The target is a cupin domain-containing protein from Bacteroidota.

Target sequence: MAYRGKRISNPVNKQTIEFVTTAKESDGRMLEMISTWQPHSPKPVEHYHPSQEEVFTVLEGELSVKVSGRQYTLSKGESIHLDAATVHSMWNNSATPVVANWKVFPARRTEYLLEAGMTMAAEGKLNQKGVPSLLRGLMLARKYRKEFRLHRPPYIIQGIVFFLLSPLALFNERFSKHNS

Starting nanobody, numbered sequentially along its chain: QVQLQESGGGLVQAGGSLRLSCTTSGFTFSSYTKSWFRQAPGEEREFVGAIYRSTDYTDYADSVKGRFTISRDNAKNTFYLQMNSLKTEDTAVYYCAATPGPFIILRLPESWDYWGQGTQVTVSS

A model of the two together, with the target as the first chain:
């Protein structure tokens, strides 16, 4: 559960997030964080948020952004606003750390999604591209489908794969809980 | 046809206050992100602040944080820049702008599709 000042880290994408304003504090209107990417972070898979807007403001360093198929580098003092459903990804392609303020509107359950993803990264449950196993990824994608969607494959295809494999996903989740 | 028109510019003493208005037409007001820019003589256009599409959330340039406030009145299709504690460095032509997205690099004038004609603000010492 997120709280003001809590820090979570993802060693796979070299990202640390500090929560500044939680969903509870804003009555669900906004989630605010400070995100730090260490040098030469890997470029993550592209994604979008179906019903949330985002603003990133660079506080230090240079942030690499891919948005709607175009790539930009943002430096200190620069901001980018992303409408709902805008495909993007962010990383640090430089030799120095980048620090950005990150706001999400409305907050929804994004703080729980981020904590779940960071926990999986810390437990070694993500590959080098930041992707979990197929079954684990399908369960997570269904749970947070209102907050986060991968750009590829098309969302309809993701839904078909989930429907066909959902019995295995539920079975594997039960075995993972018992074996851990 | 999309139109933006600024009003409320003028001469004001340092330490004083001034309120700019941007009246808009030709688009669904709540579907656009709105901003203020300014341009001093011999300078490039500088981002002042923005108010986002369907929320009252705002962002400001560091040089004006705590002194300037952006607000809107959806019923009048108008948004405002309240400028307090004005300094001589705030002297500029002020422009309002708007764009529907899908993304906006806030400080980059080219990210903003529609502009007003500008209104002069002069802050005397």
């Amino acid at each position: 559960m997120a709280y003001r000042g809590k820090r979570i880290s993802n060693p796979v994408n070299k990202q640390t997030i500090e929560f500044v304003t939680t969903a509870k504090e804003s009555d669900g209107r906004m989630l605010e964080m400070i995100s730090t990417w260490q040098p030469h972070s890997p470029k993550p898979v592209e994604h979008y948020h179906p019903s949330q807007e985002e603003v990133f403001t660079v506080l230090e360093g240079e942030l690499s952004v891919k948005v709607s198929g175009r790539q930009y580098t943002l430096s200190k003092g620069e901001s980018i606003h992303l409408d709902a459903a805008t495909v993007h990804s962010m990383w640090n392609n430089s030799a120095t750390p980048v620090v950005a303020n990150w706001k999400v509107f409305p907050a929804r359950r994004t703080e729980y999604l981020l904590e779940a993803g960071m926990t999986m990264a810390a437990e070694g449950k993500l590959n080098q591209k930041g992707v979990p196993s197929l079954l684990r990824g399908l369960m997570l994608a269904r749970k947070y489908r209102k907050e986060f969607r991968l750009h590829r494959p098309p969302y309809i295809i993701q839904g078909i794969v989930f429907f066909l494999l959902s019995p295995l996903a539920l079975f594997n989740e039960r075995f993972s809980k018992h074996n851990s | 046809q999309v139109q933006l028109q600024e009003s409320g510019g003028g001469l004001v003493q340092a330490g004083g206050s001034l309120r700019l208005s941007c009246t808009t037409s030709g688009f669904t007001f709540s579907s656009y992100t709105k901003s203020w820019f300014r341009q001093a003589p011999g300078e490039e256009r500088e981002f002042v602040g923005a108010i986002y599409r369907s929320t009252d959330y705002t962002d400001y340039a560091d040089s004006v944080k705590g002194r300037f406030t952006i607000s809107r009145d959806n019923a009048k299709n108008t948004f405002y820049l309240q400028m307090n504690s004005l300094k001589t460095e705030d002297t500029a032509v002020y422009y309002c702008a708007a764009t529907p997205g899908p993304f906006i690099i806030l400080r980059l004038p080219e990210s903003w599709d529609y502009w007003g004609q500008g209104t002069q603000v002069t802050v005397s010492s």

All structures and outcomes here come from computation, and none has been measured in an assay.

## Y57D

If Y57D goes into the binder, is the modelled complex more or less stable?

Prediction: Less stable. Tyr57, in the binder's CDR2, hydrogen-bonds to the target's Lys103 and rests against both Lys103 and Phe105. Aspartate keeps only the Phe105 contact, and a charged carboxylate is probably a poor neighbour for that aromatic ring. The starting design remains the parent.

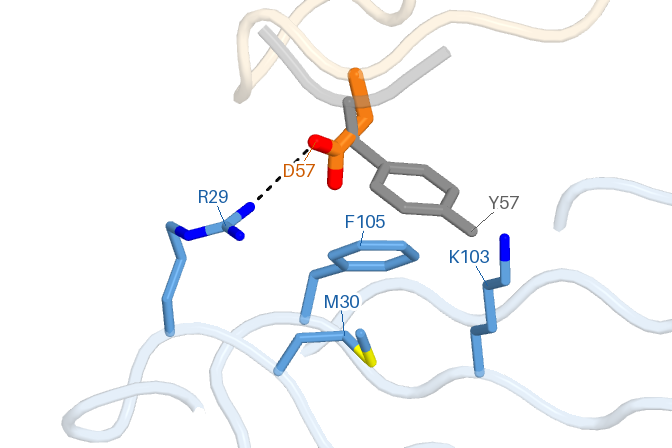
Y57D, with the old side chain gray, the new one orange, and target residues Arg29, Met30, Lys103 and Phe105 blue. The close-ups each come from a single predicted structure, whose polar contacts are dashed; the discussion ignores those that don't recur across predictions.

## I104D+I105M

Would the I104D+I105M variant be a stronger or a weaker candidate for binding?

Prediction: Far weaker, it seems. In the parent's CDR3, Ile104 pairs backbone to backbone with the target's His81, while Ile105 lies against target Tyr72 and Ile80. The variant cannot be placed reliably on the target. A charge in this hydrophobic stretch may disrupt the pairing, but neither substitution can be blamed alone.

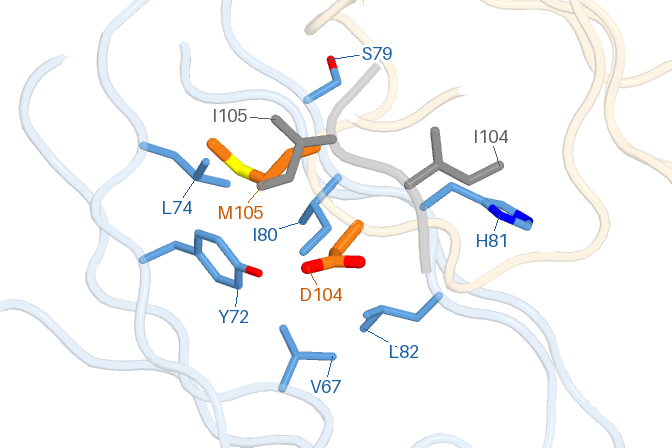
I104D+I105M laid onto the parent's pose, beside target Tyr72, Ile80 and His81.

## Y57L

Does Y57L hurt or help predicted binding?

Prediction: Neither. Leucine gives up the tyrosine's contacts with target Lys103, but keeps Phe105 and reaches Met30. Elsewhere, binder Ile104 settles against target His81. Set beside the aspartate result, this suggests that nonpolar character matters more at position 57 than the hydrogen bond. The parent stays.

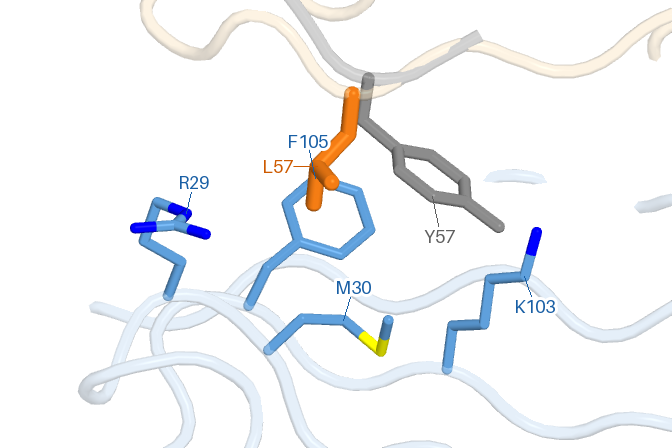
Y57L near target Met30, Lys103 and Phe105.

## L108R

What does L108R do to the modelled interaction?

Prediction: It tightens it. Leu108, in CDR3, has no steady partner on the target. Arginine forms a salt bridge with target Glu78 and a hydrogen bond to the backbone of Thr73, so its length and charge plausibly engage polar groups that leucine cannot. This variant becomes the parent.

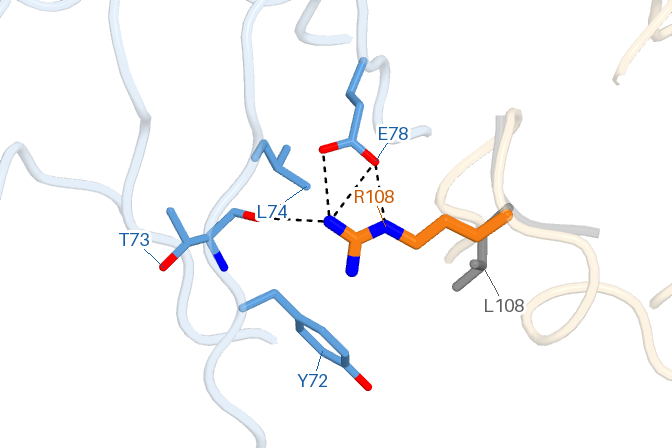
L108R with target Tyr72, Thr73, Leu74 and Glu78.

## P102R+E110S

With P102R+E110S in the binder, should we expect a more or a less stable complex?

Prediction: About equally stable. Like proline, Arg102 hydrogen-bonds through its backbone to target Asp83 and Thr86. It trades packing against Thr86 for a hydrogen bond to the backbone of target Ala84. Binder position 110 has no lasting contact either way. Neither substitution is kept.

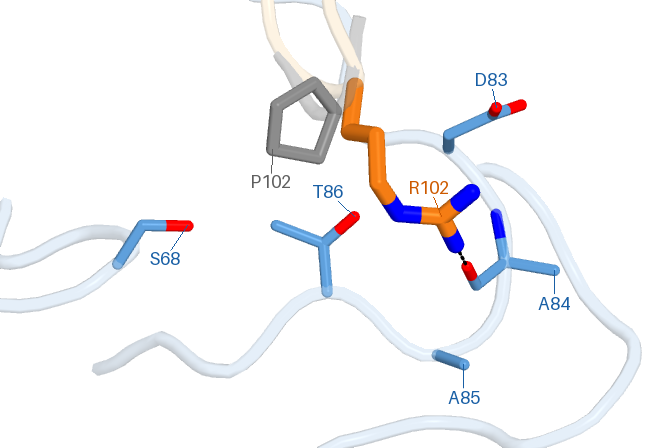
P102R beside target Asp83, Ala84 and Thr86.

## G101Y

Is the G101Y variant a stronger or a weaker candidate?

Prediction: Neither; it seems equivalent. Gly101, in CDR3, only grazes target Asp83, and tyrosine does no more. The added ring apparently finds nothing to hold, and the parent keeps glycine.

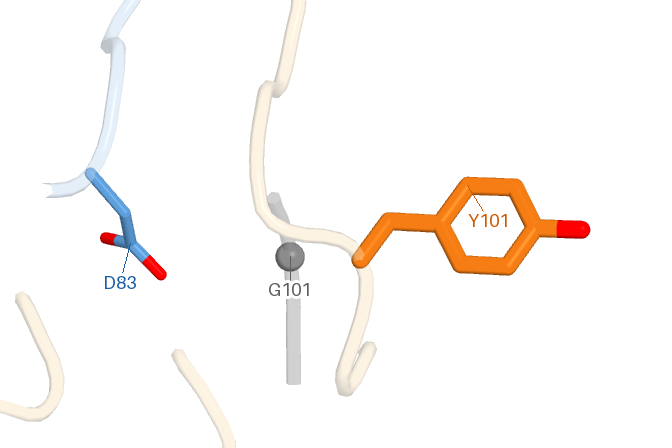
G101Y next to target Asp83.

## F103T

Should F103T hurt or help binding?

Prediction: It hurts. The binder's Phe103, in CDR3, nestles among target Val67, Ser68, Tyr72, Ile80 and Leu82. Threonine reaches only Val67 and Ile80, and neighbouring Pro102 loses its hydrogen bond to target Thr86, although binder Arg107 gains contact with target Gly77. A small side chain probably leaves this largely hydrophobic patch underfilled. Phenylalanine stays.

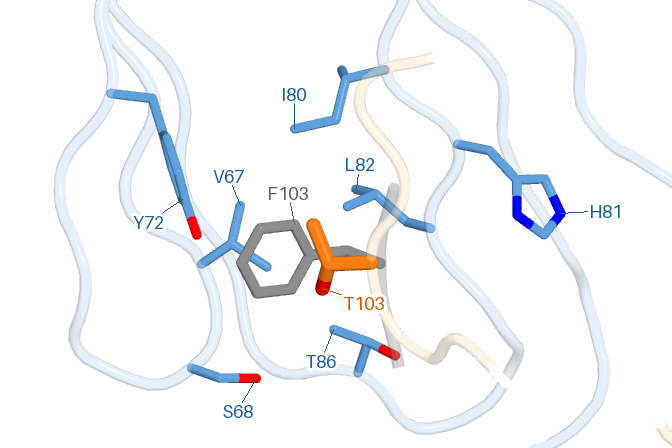
F103T among target Val67, Ser68, Tyr72, Ile80 and Leu82.

## I104V+R108L

What happens to the modelled interaction with I104V+R108L?

Prediction: Nothing notable; it holds. Val104 preserves the backbone bond to target His81 and also packs against that residue. Leu108 surrenders the links to target Glu78 and Thr73. Since arginine helped on its own, valine may be offsetting a loss, but no variant isolates it. The parent retains Ile104 and Arg108.

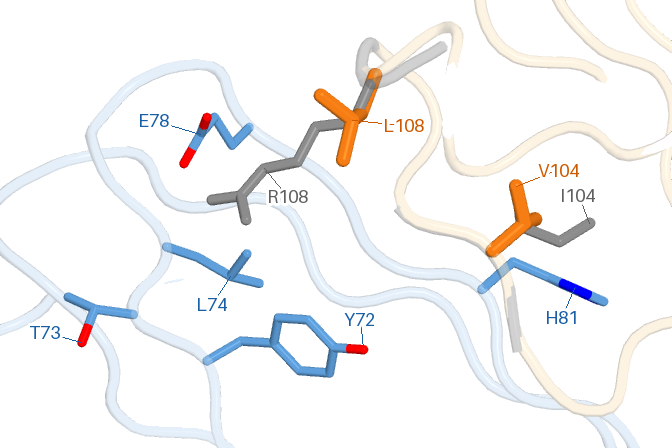
I104V+R108L with target Thr73, Glu78 and His81.

## R53Y

If R53Y goes in, does the computed complex gain or lose stability?

Prediction: It is about equally stable. Arg53, in CDR2, forms a salt bridge with target Asp83. Tyrosine replaces that with a hydrogen bond and lies against target Glu53, His81 and Asp83. Broader contact may compensate for the missing charge pair. Arginine remains.

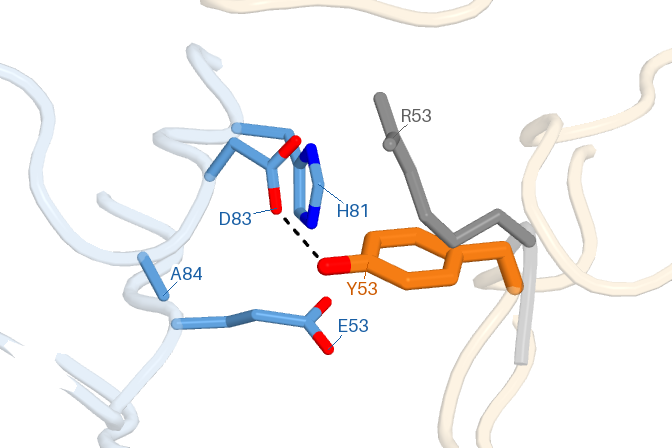
R53Y facing target Glu53, His81 and Asp83.

## T33M

Would T33M make a stronger or a weaker candidate?

Prediction: Neither, it seems. Thr33, in CDR1, just brushes target His81. The longer methionine packs against it, and binder Thr55 gains contact with target Phe105. The contacts do not explain why this brings no benefit. The substitution is not carried forward.

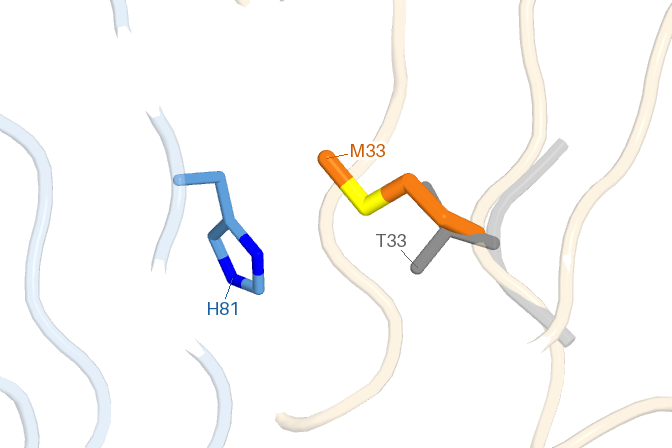
T33M beside target His81.

## R107S

Does R107S hurt or help modelled binding?

Prediction: It helps. Arg107, in CDR3, hydrogen-bonds to the backbone of target Gly77, whereas serine merely skims Glu78, so the contacts do not account for the gain. One possibility is that a bulky positive side chain is unwelcome next to the binder's own Arg108. The new parent carries R107S+L108R.

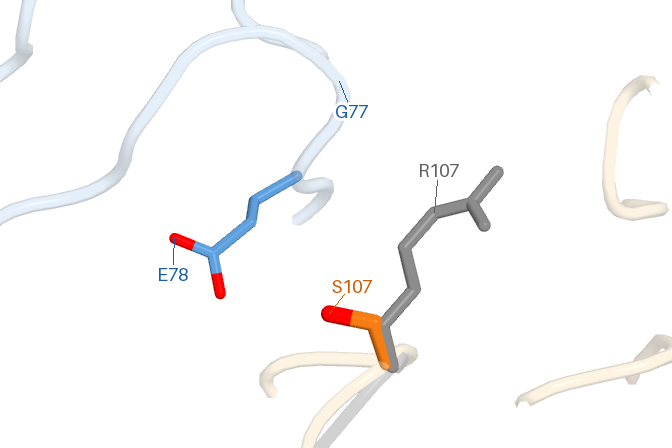
R107S near target Gly77 and Glu78.

## S54T+Y57W

What should S54T+Y57W do to the interaction?

Prediction: Nothing notable. In CDR2, Thr54 retains a hydroxyl and, like serine, hydrogen-bonds to target Glu53. Trp57 keeps the contact with target Phe105 and adds Met30, as leucine did. In this pairing a larger ring offers no evident advantage, and the parent is unchanged.

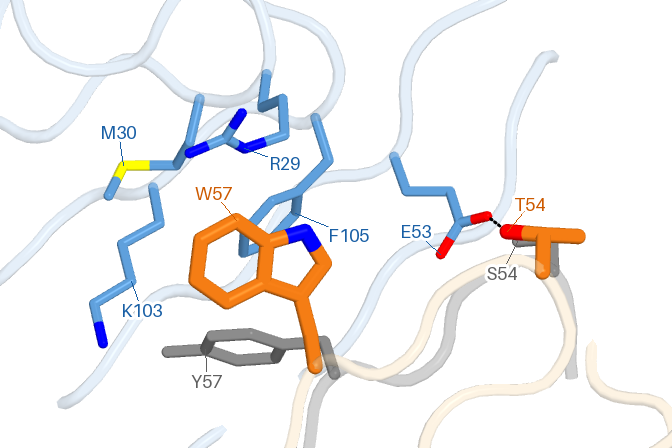
S54T+Y57W with target Met30, Glu53 and Phe105.

## F103I

Would F103I leave the modelled complex more or less stable?

Prediction: Less stable. In this parent, Phe103 contacts target Val67, Ser68, Tyr72 and Leu82. Isoleucine keeps Val67 and meets Ile80 and Thr86 instead, while binder Pro102 again loses its hydrogen bond to target Thr86. Hydrophobicity alone seems insufficient: the patch probably suits a broad, flat ring. Phe103 is retained.

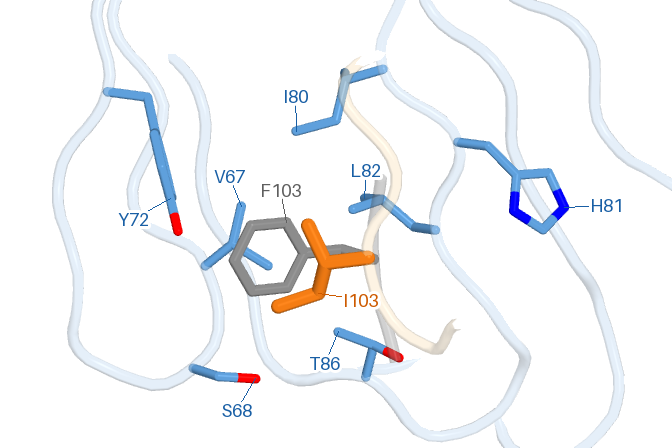
F103I among target Val67, Ser68, Tyr72, Ile80, Leu82 and Thr86.

## R53K

Is the R53K variant a stronger or a weaker prospect for binding?

Prediction: It seems equivalent. Lysine reproduces both the packing and the salt bridge that arginine makes with target Asp83, suggesting that either long, positive side chain serves. The parent stays as it is.

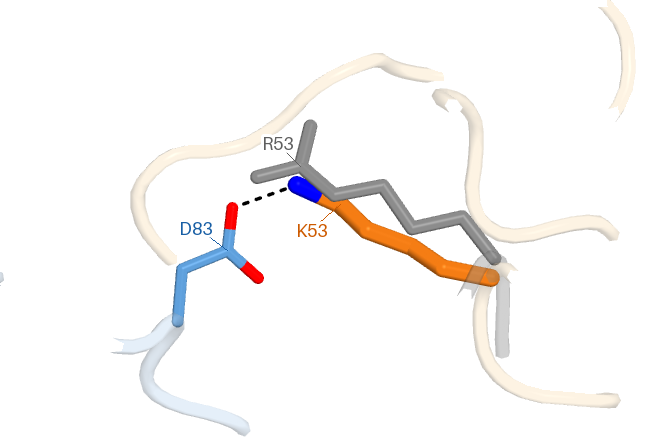
R53K opposite target Asp83.

## Y57V+P100S

Is Y57V+P100S expected to hurt or help binding?

Prediction: It helps. Val57 still touches target Phe105, while Ser100, in CDR3, loses proline's faint contact with target Asp83. CDR2 gains contacts elsewhere: Tyr52 with target Phe105, Arg53 with target Glu53, and a backbone hydrogen bond from Thr58 to target Lys103. Binder Ser54 loses its bond to target Glu53, and binder Phe103 its contact with target Leu82.

A compact valine may let CDR2 reseat, or removing proline may relax CDR3; the two effects cannot be separated. Both substitutions enter the parent.

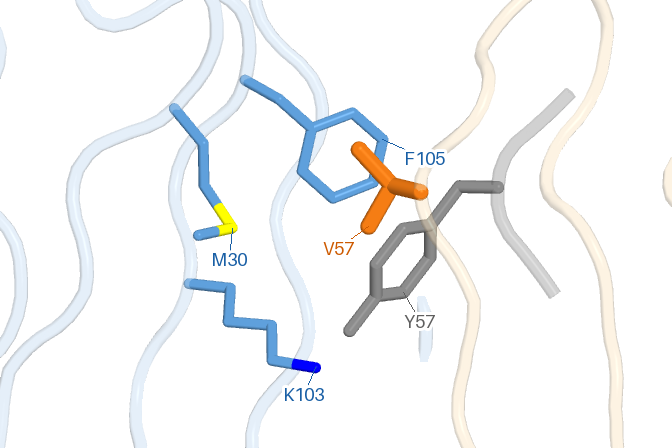
Y57V near target Met30, Lys103 and Phe105.

## R53K on the new parent

What does R53K do to the modelled interaction in this setting?

Prediction: The interaction holds. Lysine lacks arginine's contact with target Glu53 but preserves the packing and salt bridge with Asp83, so the extra contact appears dispensable. Arg53 stays.

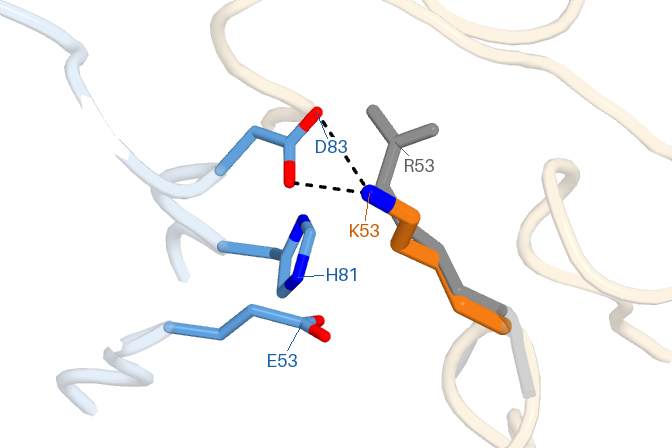
R53K with target Glu53, His81 and Asp83.

## What the target wants

The best design carries Y57V+P100S+R107S+L108R and is predicted to bind far better than the start, with a confidently modelled interface.

Final sequence: QVQLQESGGGLVQAGGSLRLSCTTSGFTFSSYTKSWFRQAPGEEREFVGAIYRSTDVTDYADSVKGRFTISRDNAKNTFYLQMNSLKTEDTAVYYCAATSGPFIILSRPESWDYWGQGTQVTVSS

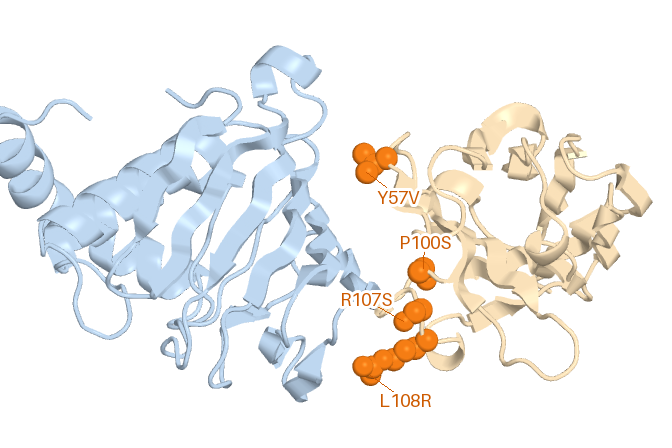
The final complex, with the target pale blue, the binder pale orange and the side chains that differ from the start as orange spheres.

The predictions favor a CDR3 that runs along a target strand and its adjoining loop, with binder Pro102, Ile104 and Leu106 bonded backbone to backbone with target Asp83, His81 and Ser79. Phenylalanine is preferred at binder position 103, against target Val67, Ser68, Tyr72 and Ile80, and binder Ile105 extends that hydrophobic contact. Further along, they favor serine over arginine at 107, and an arginine at 108 that reaches target Glu78.

In CDR2, they favor a nonpolar or aromatic residue at 57 against target Phe105; valine does best, though only tried alongside Ser100. Binder position 53 accepts arginine, lysine or tyrosine as a partner for target Asp83. Binder Tyr52 covers target Val55, His81 and Phe105, and binder Asp59 pairs with target Lys103, but neither position is varied.

The predictions argue against aspartate at binder position 57, threonine or isoleucine at 103, and above all the I104D+I105M pair. Added bulk at 33 or 101 brings no predicted gain.